Designing a small binder against an M23 family metallopeptidase

A tyrosine on one of the target's loops marks this site, beside a group of strands bearing valines, a phenylalanine and several arginines. The target is an M23 family metallopeptidase from Pseudonocardiaceae, possibly a single domain of it, and the binder is an 84-residue helical miniprotein. Every structure and binding outcome here is a computer prediction, and none is measured.

Target sequence: MSWPLSPVPVVTKYFDAPETPYGAGHRGVDLAAVPGQEVLAADAGVVVFVGPVAGRTVMSVDHDGGLRTTYEPIAPKVAVGEQVYRGQVLGTVLAGHPGCPVAACLHWGVRRGDEYVDPLALTGEVGEYRLKAWGGGG

Starting binder: QKYYRMKFTPEQKRKLYEMFLEMYKTIEFSDEQRREFKRLLRKAEAGGKPSSEGLDELLEFVADNFPDLFDYLVDFLVDHKFPF

In silico complex, binder last:
Amino acid sequence: MSWPLSPVPVVTKYFDAPETPYGAGHRGVDLAAVPGQEVLAADAGVVVFVGPVAGRTVMSVDHDGGLRTTYEPIAPKVAVGEQVYRGQVLGTVLAGHPGCPVAACLHWGVRRGDEYVDPLALTGEVGEYRLKAWGGGG
Amino acid sequence: QKYYRMKFTPEQKRKLYEMFLEMYKTIEFSDEQRREFKRLLRKAEAGGKPSSEGLDELLEFVADNFPDLFDYLVDFLVDHKFPF
């Protein structure tokens, strides 16, 4: 997956896996942003949710391998059912994410199946796959 | 906003309410949070069946008081094909 903001953002809050399904933690990362900054699809997929939940606008995209990415708060530029490519503009960052220490933060969540995973573990994979494919020997 | 909420089926409303009941039984609350969550649960089912307004209030309460659960709330809605 690629970063959902460009250039590579400062992480304002790190992933913290909850010990129980409803437990405290952080089910994604928060990334420093400015209001109106473009939100980029972390990978190719299909938009499966766009809308307000508890007064906050959120978007989710389903990807291959049972992965789902979630982006909040976002002003959407794509709709449910749209197929998106990696790095495609999904919308723009809104202000108001809880606990944000700067003008705006983007919350970026990744779920694999029923499990939340650290999004930072998935950044940079595109370069690795290209090197393997290009390796010439193998 | 109000029109969007009226599109839930009775089954979808019951499923969402059951999720909130499980959260109520499981989450560690402050005394004040527990009282308010209980009040909202009663309010949501005051008519004998969960109301869209009451469920939205419960969504807001959980999102405001337990912001770490927001992703779970969203994923529950997506997984059960709620029409948002």

The binder's fourth helix supplies most of the starting interface, running from Asp68 at the target's Gly25 to Asp79 at the target's Arg68 and Arg111. Its first helix meets the target's Tyr22. Each trial makes substitutions in the working design, the best binder so far, and is compared with it.

How does D75R look for binding? Very poor: predicted binding deteriorates sharply. The binder's Asp75 forms salt bridges with the target's Arg68 and Arg111 and a hydrogen bond with its Tyr116. Arginine gives these up and puts a positive charge beside Arg111, while the binder's Asp71 and Tyr72 also lose their hold on Tyr116. A new salt bridge to the target's Asp114 is apparently little compensation for reversing the charge.

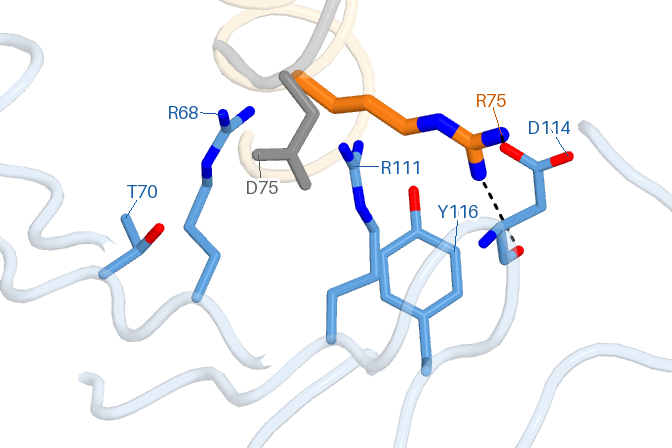
D75R near the target's Arg68, Arg111, Asp114 and Tyr116, with the old side chain gray, the new one orange and target residues blue. Here and below, any dashes link polar atoms that lie close in one sampled model; the discussion ignores those that don't recur across predictions.

Is the F70K/Y72L/V78Y variant worse at binding than the working design? Yes, it is predicted to be far worse. The binder's Phe70 rests on the target's Val53, Arg56, Val58 and Glu72. Lysine pairs with Glu72, but leaves Val58 and brings like charge close to Arg56. The binder's Leu72 and Tyr78 keep their predecessors' partners, though its Leu77 slips off the target's Val53. A charge on a partly hydrophobic patch is a plausible cause, but any of the substitutions could contribute.

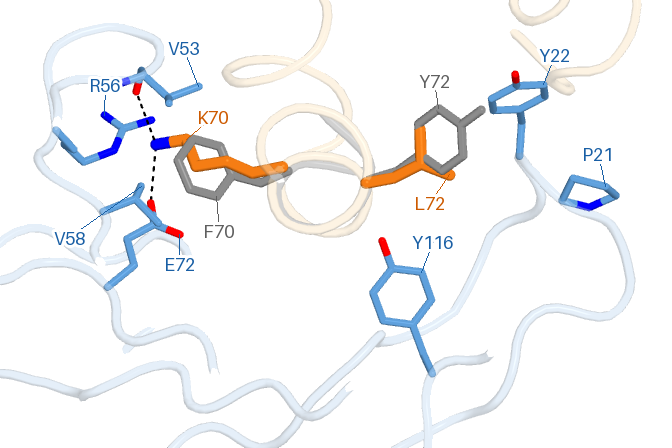
F70K and Y72L with the target's Tyr22, Val53, Arg56, Val58, Glu72 and Tyr116.

Would ordering M23N/L59N/L69F give a better binder? No, a much worse one is expected. The binder's Asn23 still meets the target's Tyr22, as methionine does, but Phe69 only grazes the ring that Leu69 lies against. Binder position 59 is at the fringe of the interface either way. Poorer hydrophobic packing around Tyr22 may be responsible, although the effects cannot be separated.

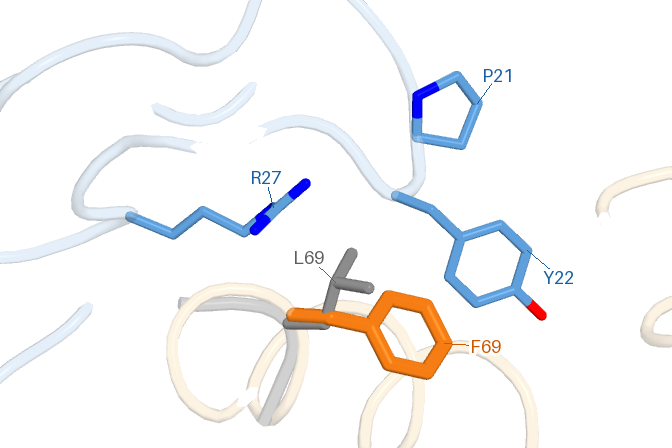
L69F beside the target's Pro21, Tyr22 and Arg27.

Does D68L send predicted binding up, send it down or leave it flat? Down. The binder's Asp68 hydrogen-bonds to the backbone of the target's Gly25. Leucine touches Gly25 and His26 and retains a backbone hydrogen bond to the target's Arg27, but its side chain has no polar group to offer. This loop probably suits a polar neighbour better.

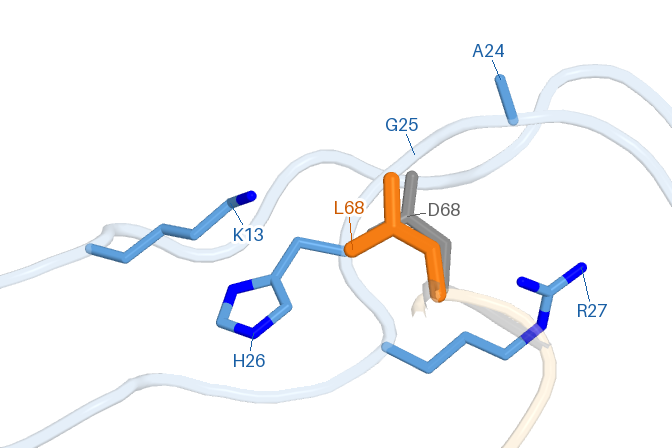
D68L with the target's Lys13, Gly25, His26 and Arg27.

Does L69W gain or lose affinity? It loses affinity in the model. Like leucine, tryptophan lies against the target's Tyr22, and it adds a hydrogen bond to that residue's backbone. However, the binder's Ile27 leaves Tyr22 and its Asp68 loses the bond to the target's Gly25. The bulky ring seems to unsettle its neighbours.

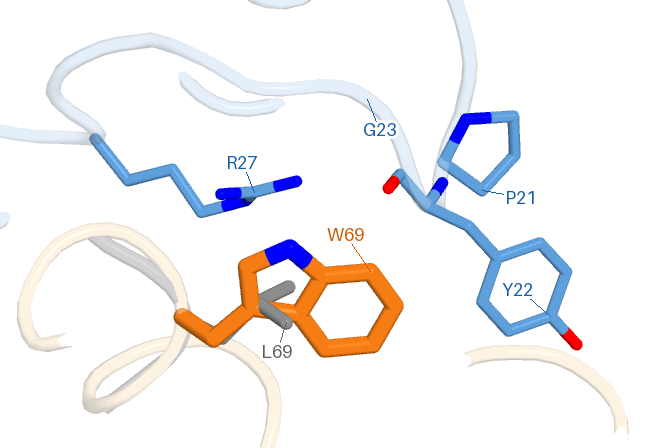
L69W beside the target's Pro21, Tyr22, Gly23 and Arg27.

What verdict does L69M earn? Neutral: computed binding is flat. Methionine takes over leucine's contact with the target's Tyr22, and nothing else shifts. A flexible hydrophobic chain of similar size appears to fit where the aromatic rings fit less well. The working design keeps Leu69.

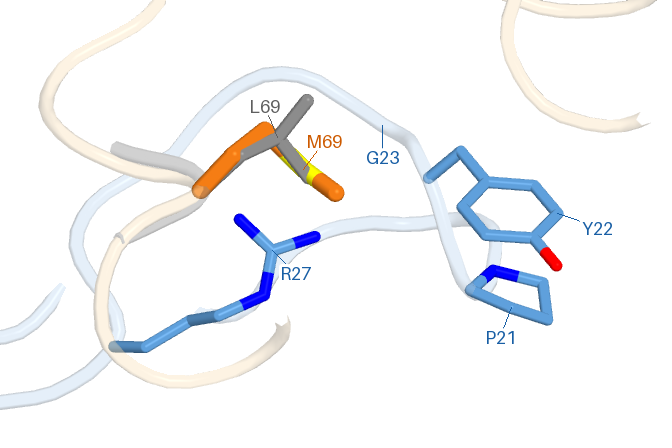
L69M with the target's Pro21, Tyr22, Gly23 and Arg27.

How does M23H look for binding? Very poor, with a large predicted decline. The binder's Met23 sits against the target's Tyr22, but the histidine variant cannot be placed reliably, so its contacts are unknown. Together with the asparagine variant, this tentatively suggests that the position prefers a nonpolar side chain.

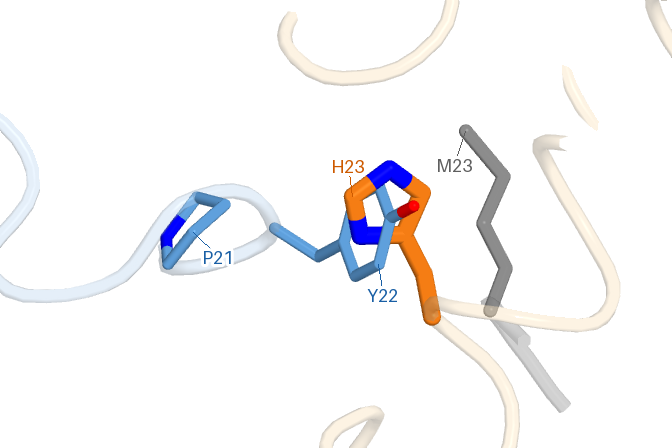
M23H near the target's Pro21 and Tyr22, with the variant laid onto the earlier design's pose.

Is the D79G variant a worse binder than the working design? Yes, it is modelled as worse. The binder's Asp79 forms salt bridges with the target's Arg68 and Arg111, whereas glycine makes no lasting contact. The backbone hydrogen bond from the binder's Asp71 to the target's Tyr116 also disappears. The missing charge is the likely cause, and glycine may loosen the helix too.

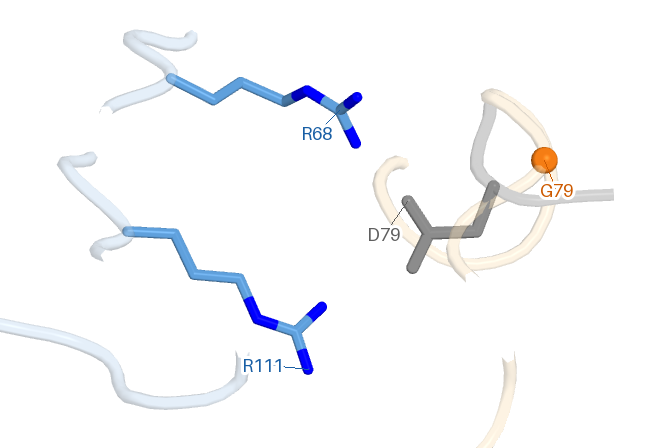
D79G with the target's Arg68 and Arg111.

Would ordering E22D/E32K/V78I give a better binder? Yes, a better one is predicted. The binder's Asp22 keeps glutamate's contact with the target's Tyr22 and adds a hydrogen bond to it. Ile78 covers the same target residues as valine (Val48, Phe49 and Arg68), and binder position 32 has no stable contact before or after. The hydrogen bond is an attractive explanation, but this trial does not isolate it. All three substitutions enter the working design.

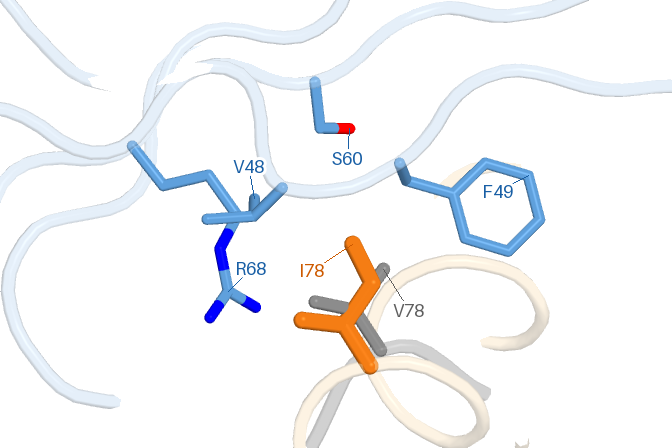
V78I against the target's Val48, Phe49, Ser60 and Arg68.

Is predicted binding up, down or flat with Y4F/D22T/L69P? Down. The binder's Thr22 lacks the hydrogen bond to the target's Tyr22, Pro69 merely brushes that ring, and binder residue 4 moves from the target's Pro52 to Val53. The binder's Asp68 also loses its Gly25 bond and the salt bridge to the target's Lys13 that it has in the working design. Proline may distort this end of the helix, though the other substitutions could share the blame.

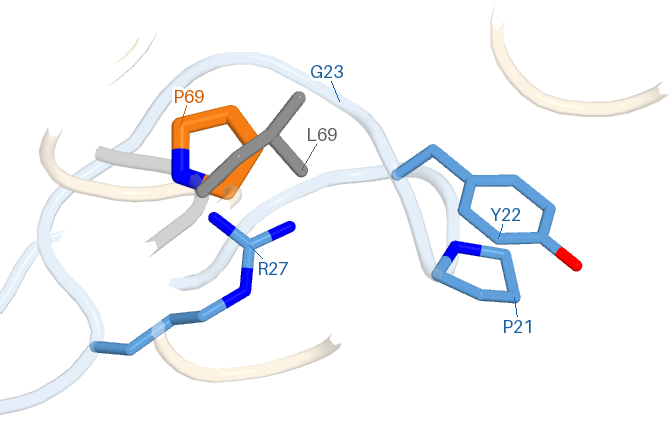
L69P near the target's Pro21, Tyr22, Gly23 and Arg27.

Does D68Q/F70V/D71H gain or lose affinity? Neither: predicted affinity is about conserved. The binder's Gln68 stays polar but lets go of the target's Lys13 and Gly25, and the smaller Val70 no longer reaches the target's Val53 or Val58. The binder's His71 keeps aspartate's hydrogen bond to the target's His107, adds one to its Thr70 and touches its Gly109. Gains may offset losses, or the lost contacts may be dispensable. The working design is unchanged.

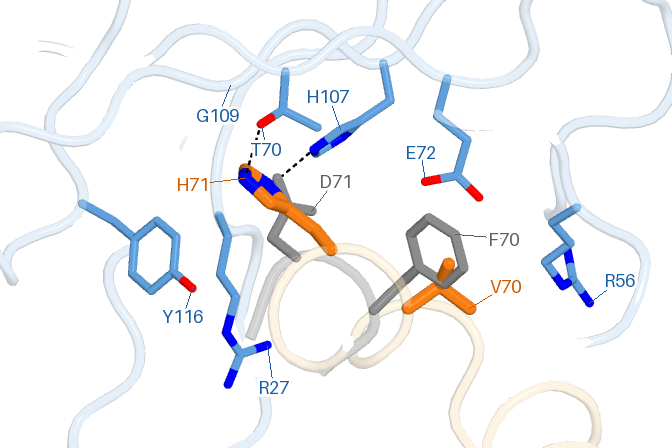
D71H and F70V among the target's Arg27, Arg56, Thr70, Glu72, His107, Gly109 and Tyr116.

What is the verdict on Q1N? Neutral, with predicted binding level. Neither glutamine nor asparagine at the binder's amino terminus holds on to the target, so shortening this amide has little to affect. Gln1 stays.

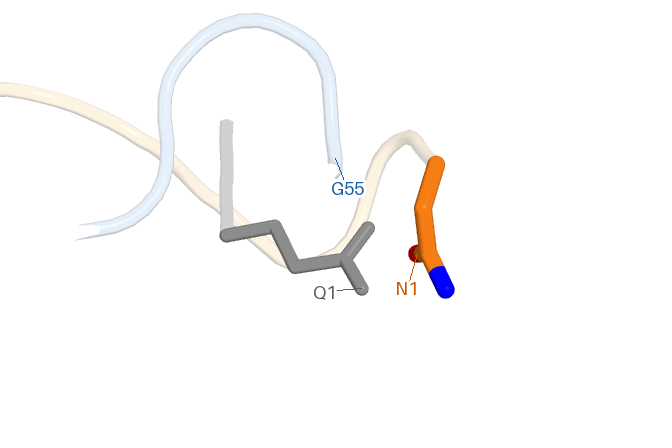
Q1N and the target's Gly55, with the old binder laid onto the new pose.

How does D22Y look for binding? Poor: modelled binding deteriorates. The new tyrosine still touches the target's Tyr22 but lacks aspartate's hydrogen bond to it. The binder's Tyr72 picks up a hydrogen bond to that target residue, while the binder's Thr26 loses contact with it. As with threonine, the result is consistent with a preference for a short, acidic side chain here.

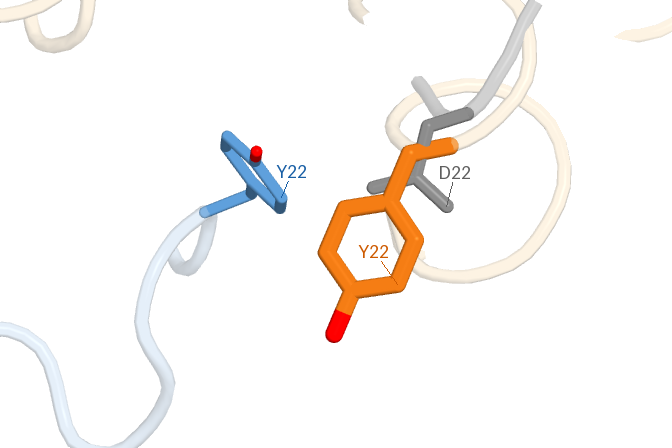
The binder's D22Y substitution beside the target's Tyr22.

Is the I78V variant worse at binding than the working design? No, it is predicted to be about equivalent. Both branched side chains lie on the target's Val48, Phe49 and Arg68. This reversal suggests that the earlier improvement owes more to E22D, E32K or both than to the isoleucine. Ile78 is retained.

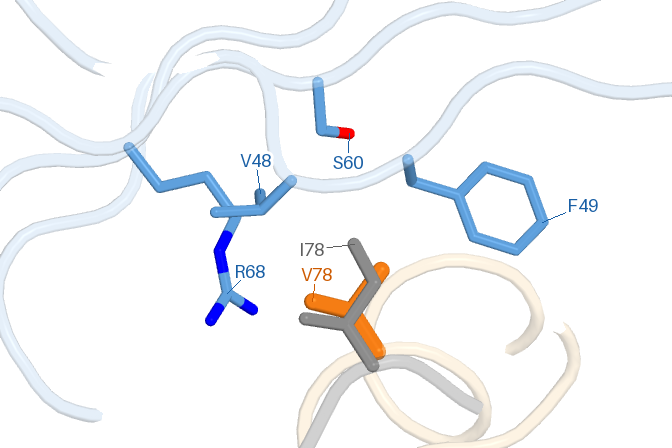
I78V against the target's Val48, Phe49, Ser60 and Arg68.

Would ordering F29A give a better binder? Yes, the prediction is for a better one. This residue lies in the loop after the binder's first helix and has no persistent target contact as phenylalanine or alanine. The binder's Thr26 and Ile27 come away from the target's Tyr22, and its Leu77 from the target's Phe49. These losses do not explain the gain, which may arise within the binder's own fold. F29A joins the working design.

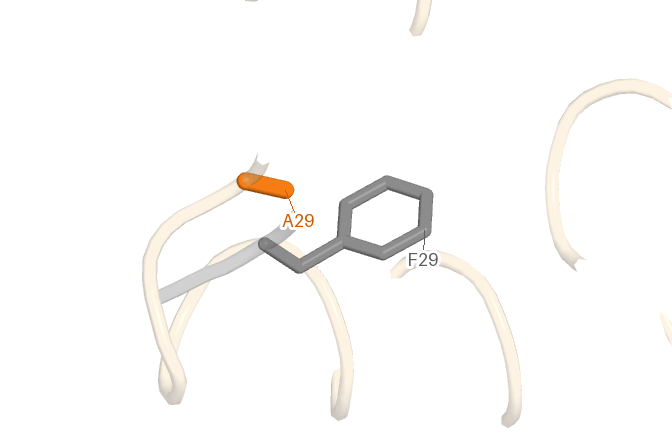
F29A, with no target residue close enough to be drawn.

With Ala29 in place, does Q1N move predicted binding up, move it down or leave it flat? Flat. The binder's first residue again has no settled contact with the target in either form, and Gln1 remains.

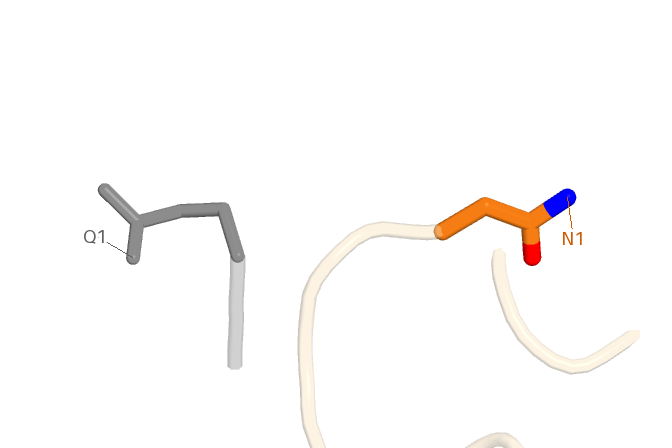
Q1N with the old binder laid onto the new pose and no target residue near enough to draw.

Does E60T gain or lose affinity? Neither, as computed affinity holds roughly steady. Glu60, on the binder's third helix, leans on the target's Ala54, which the shorter threonine scarcely reaches. That contact seems to contribute little, and the substitution is not carried forward.

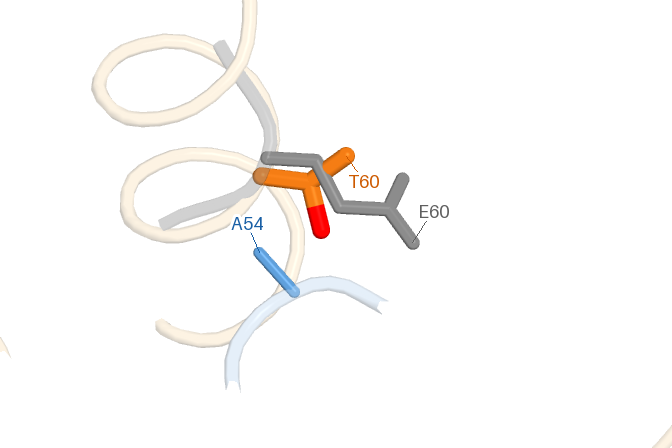
E60T beside the target's Ala54.

What verdict does F8M earn? Neutral: expected binding is essentially unchanged. Neither hydrophobic side chain at this binder loop position engages the target consistently, which fits the lack of effect. Phe8 stays.

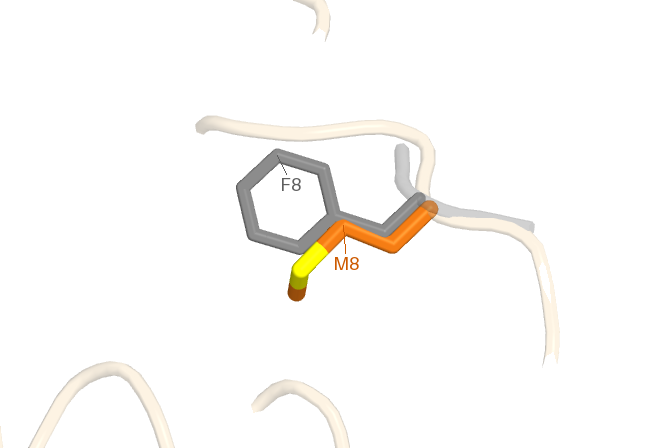
F8M, with no target residue within drawing range.

The best design overall is therefore the starting binder with E22D/F29A/E32K/V78I. It is predicted to bind better than the start, and its interface is modelled with confidence.

Final binder: QKYYRMKFTPEQKRKLYEMFLDMYKTIEASDKQRREFKRLLRKAEAGGKPSSEGLDELLEFVADNFPDLFDYLVDFLIDHKFPF

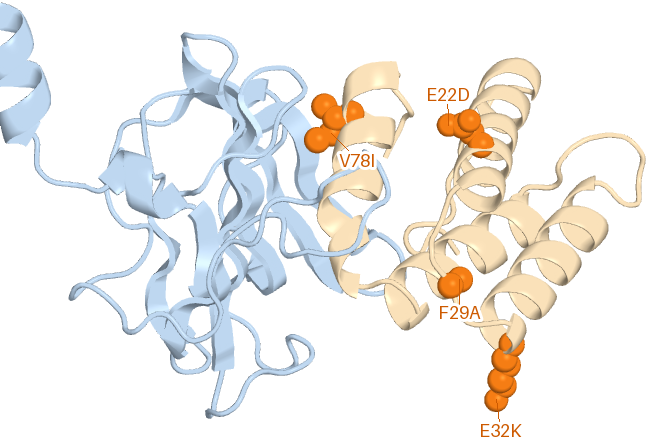
The whole final complex, with the target pale blue, the binder pale orange and side chains that differ from the start shown as orange spheres.

The predictions favor a binder that meets the target's Arg68 and Arg111 with acidic side chains at positions 75 and 79. Around the target's Tyr22, they favor aspartate at binder position 22, methionine at 23 and leucine or methionine at 69. Valine or isoleucine at binder position 78 suits the patch formed by the target's Val48 and Phe49. Less certainly, they favor polar residues at binder positions 68 and 71, facing the target's Gly25 and His107, and an uncharged, hydrophobic one at 70. Away from the interface, alanine is preferred to phenylalanine at binder position 29, for reasons the contacts do not reveal.

The binder substitutions the predictions advise against are arginine at 75, glycine at 79, leucine at 68, histidine at 23, tryptophan at 69 and tyrosine at 22. Lysine at 70, tyrosine at 78, asparagine at 23, threonine at 22 and phenylalanine or proline at 69 also call for caution, though each appears only alongside other substitutions.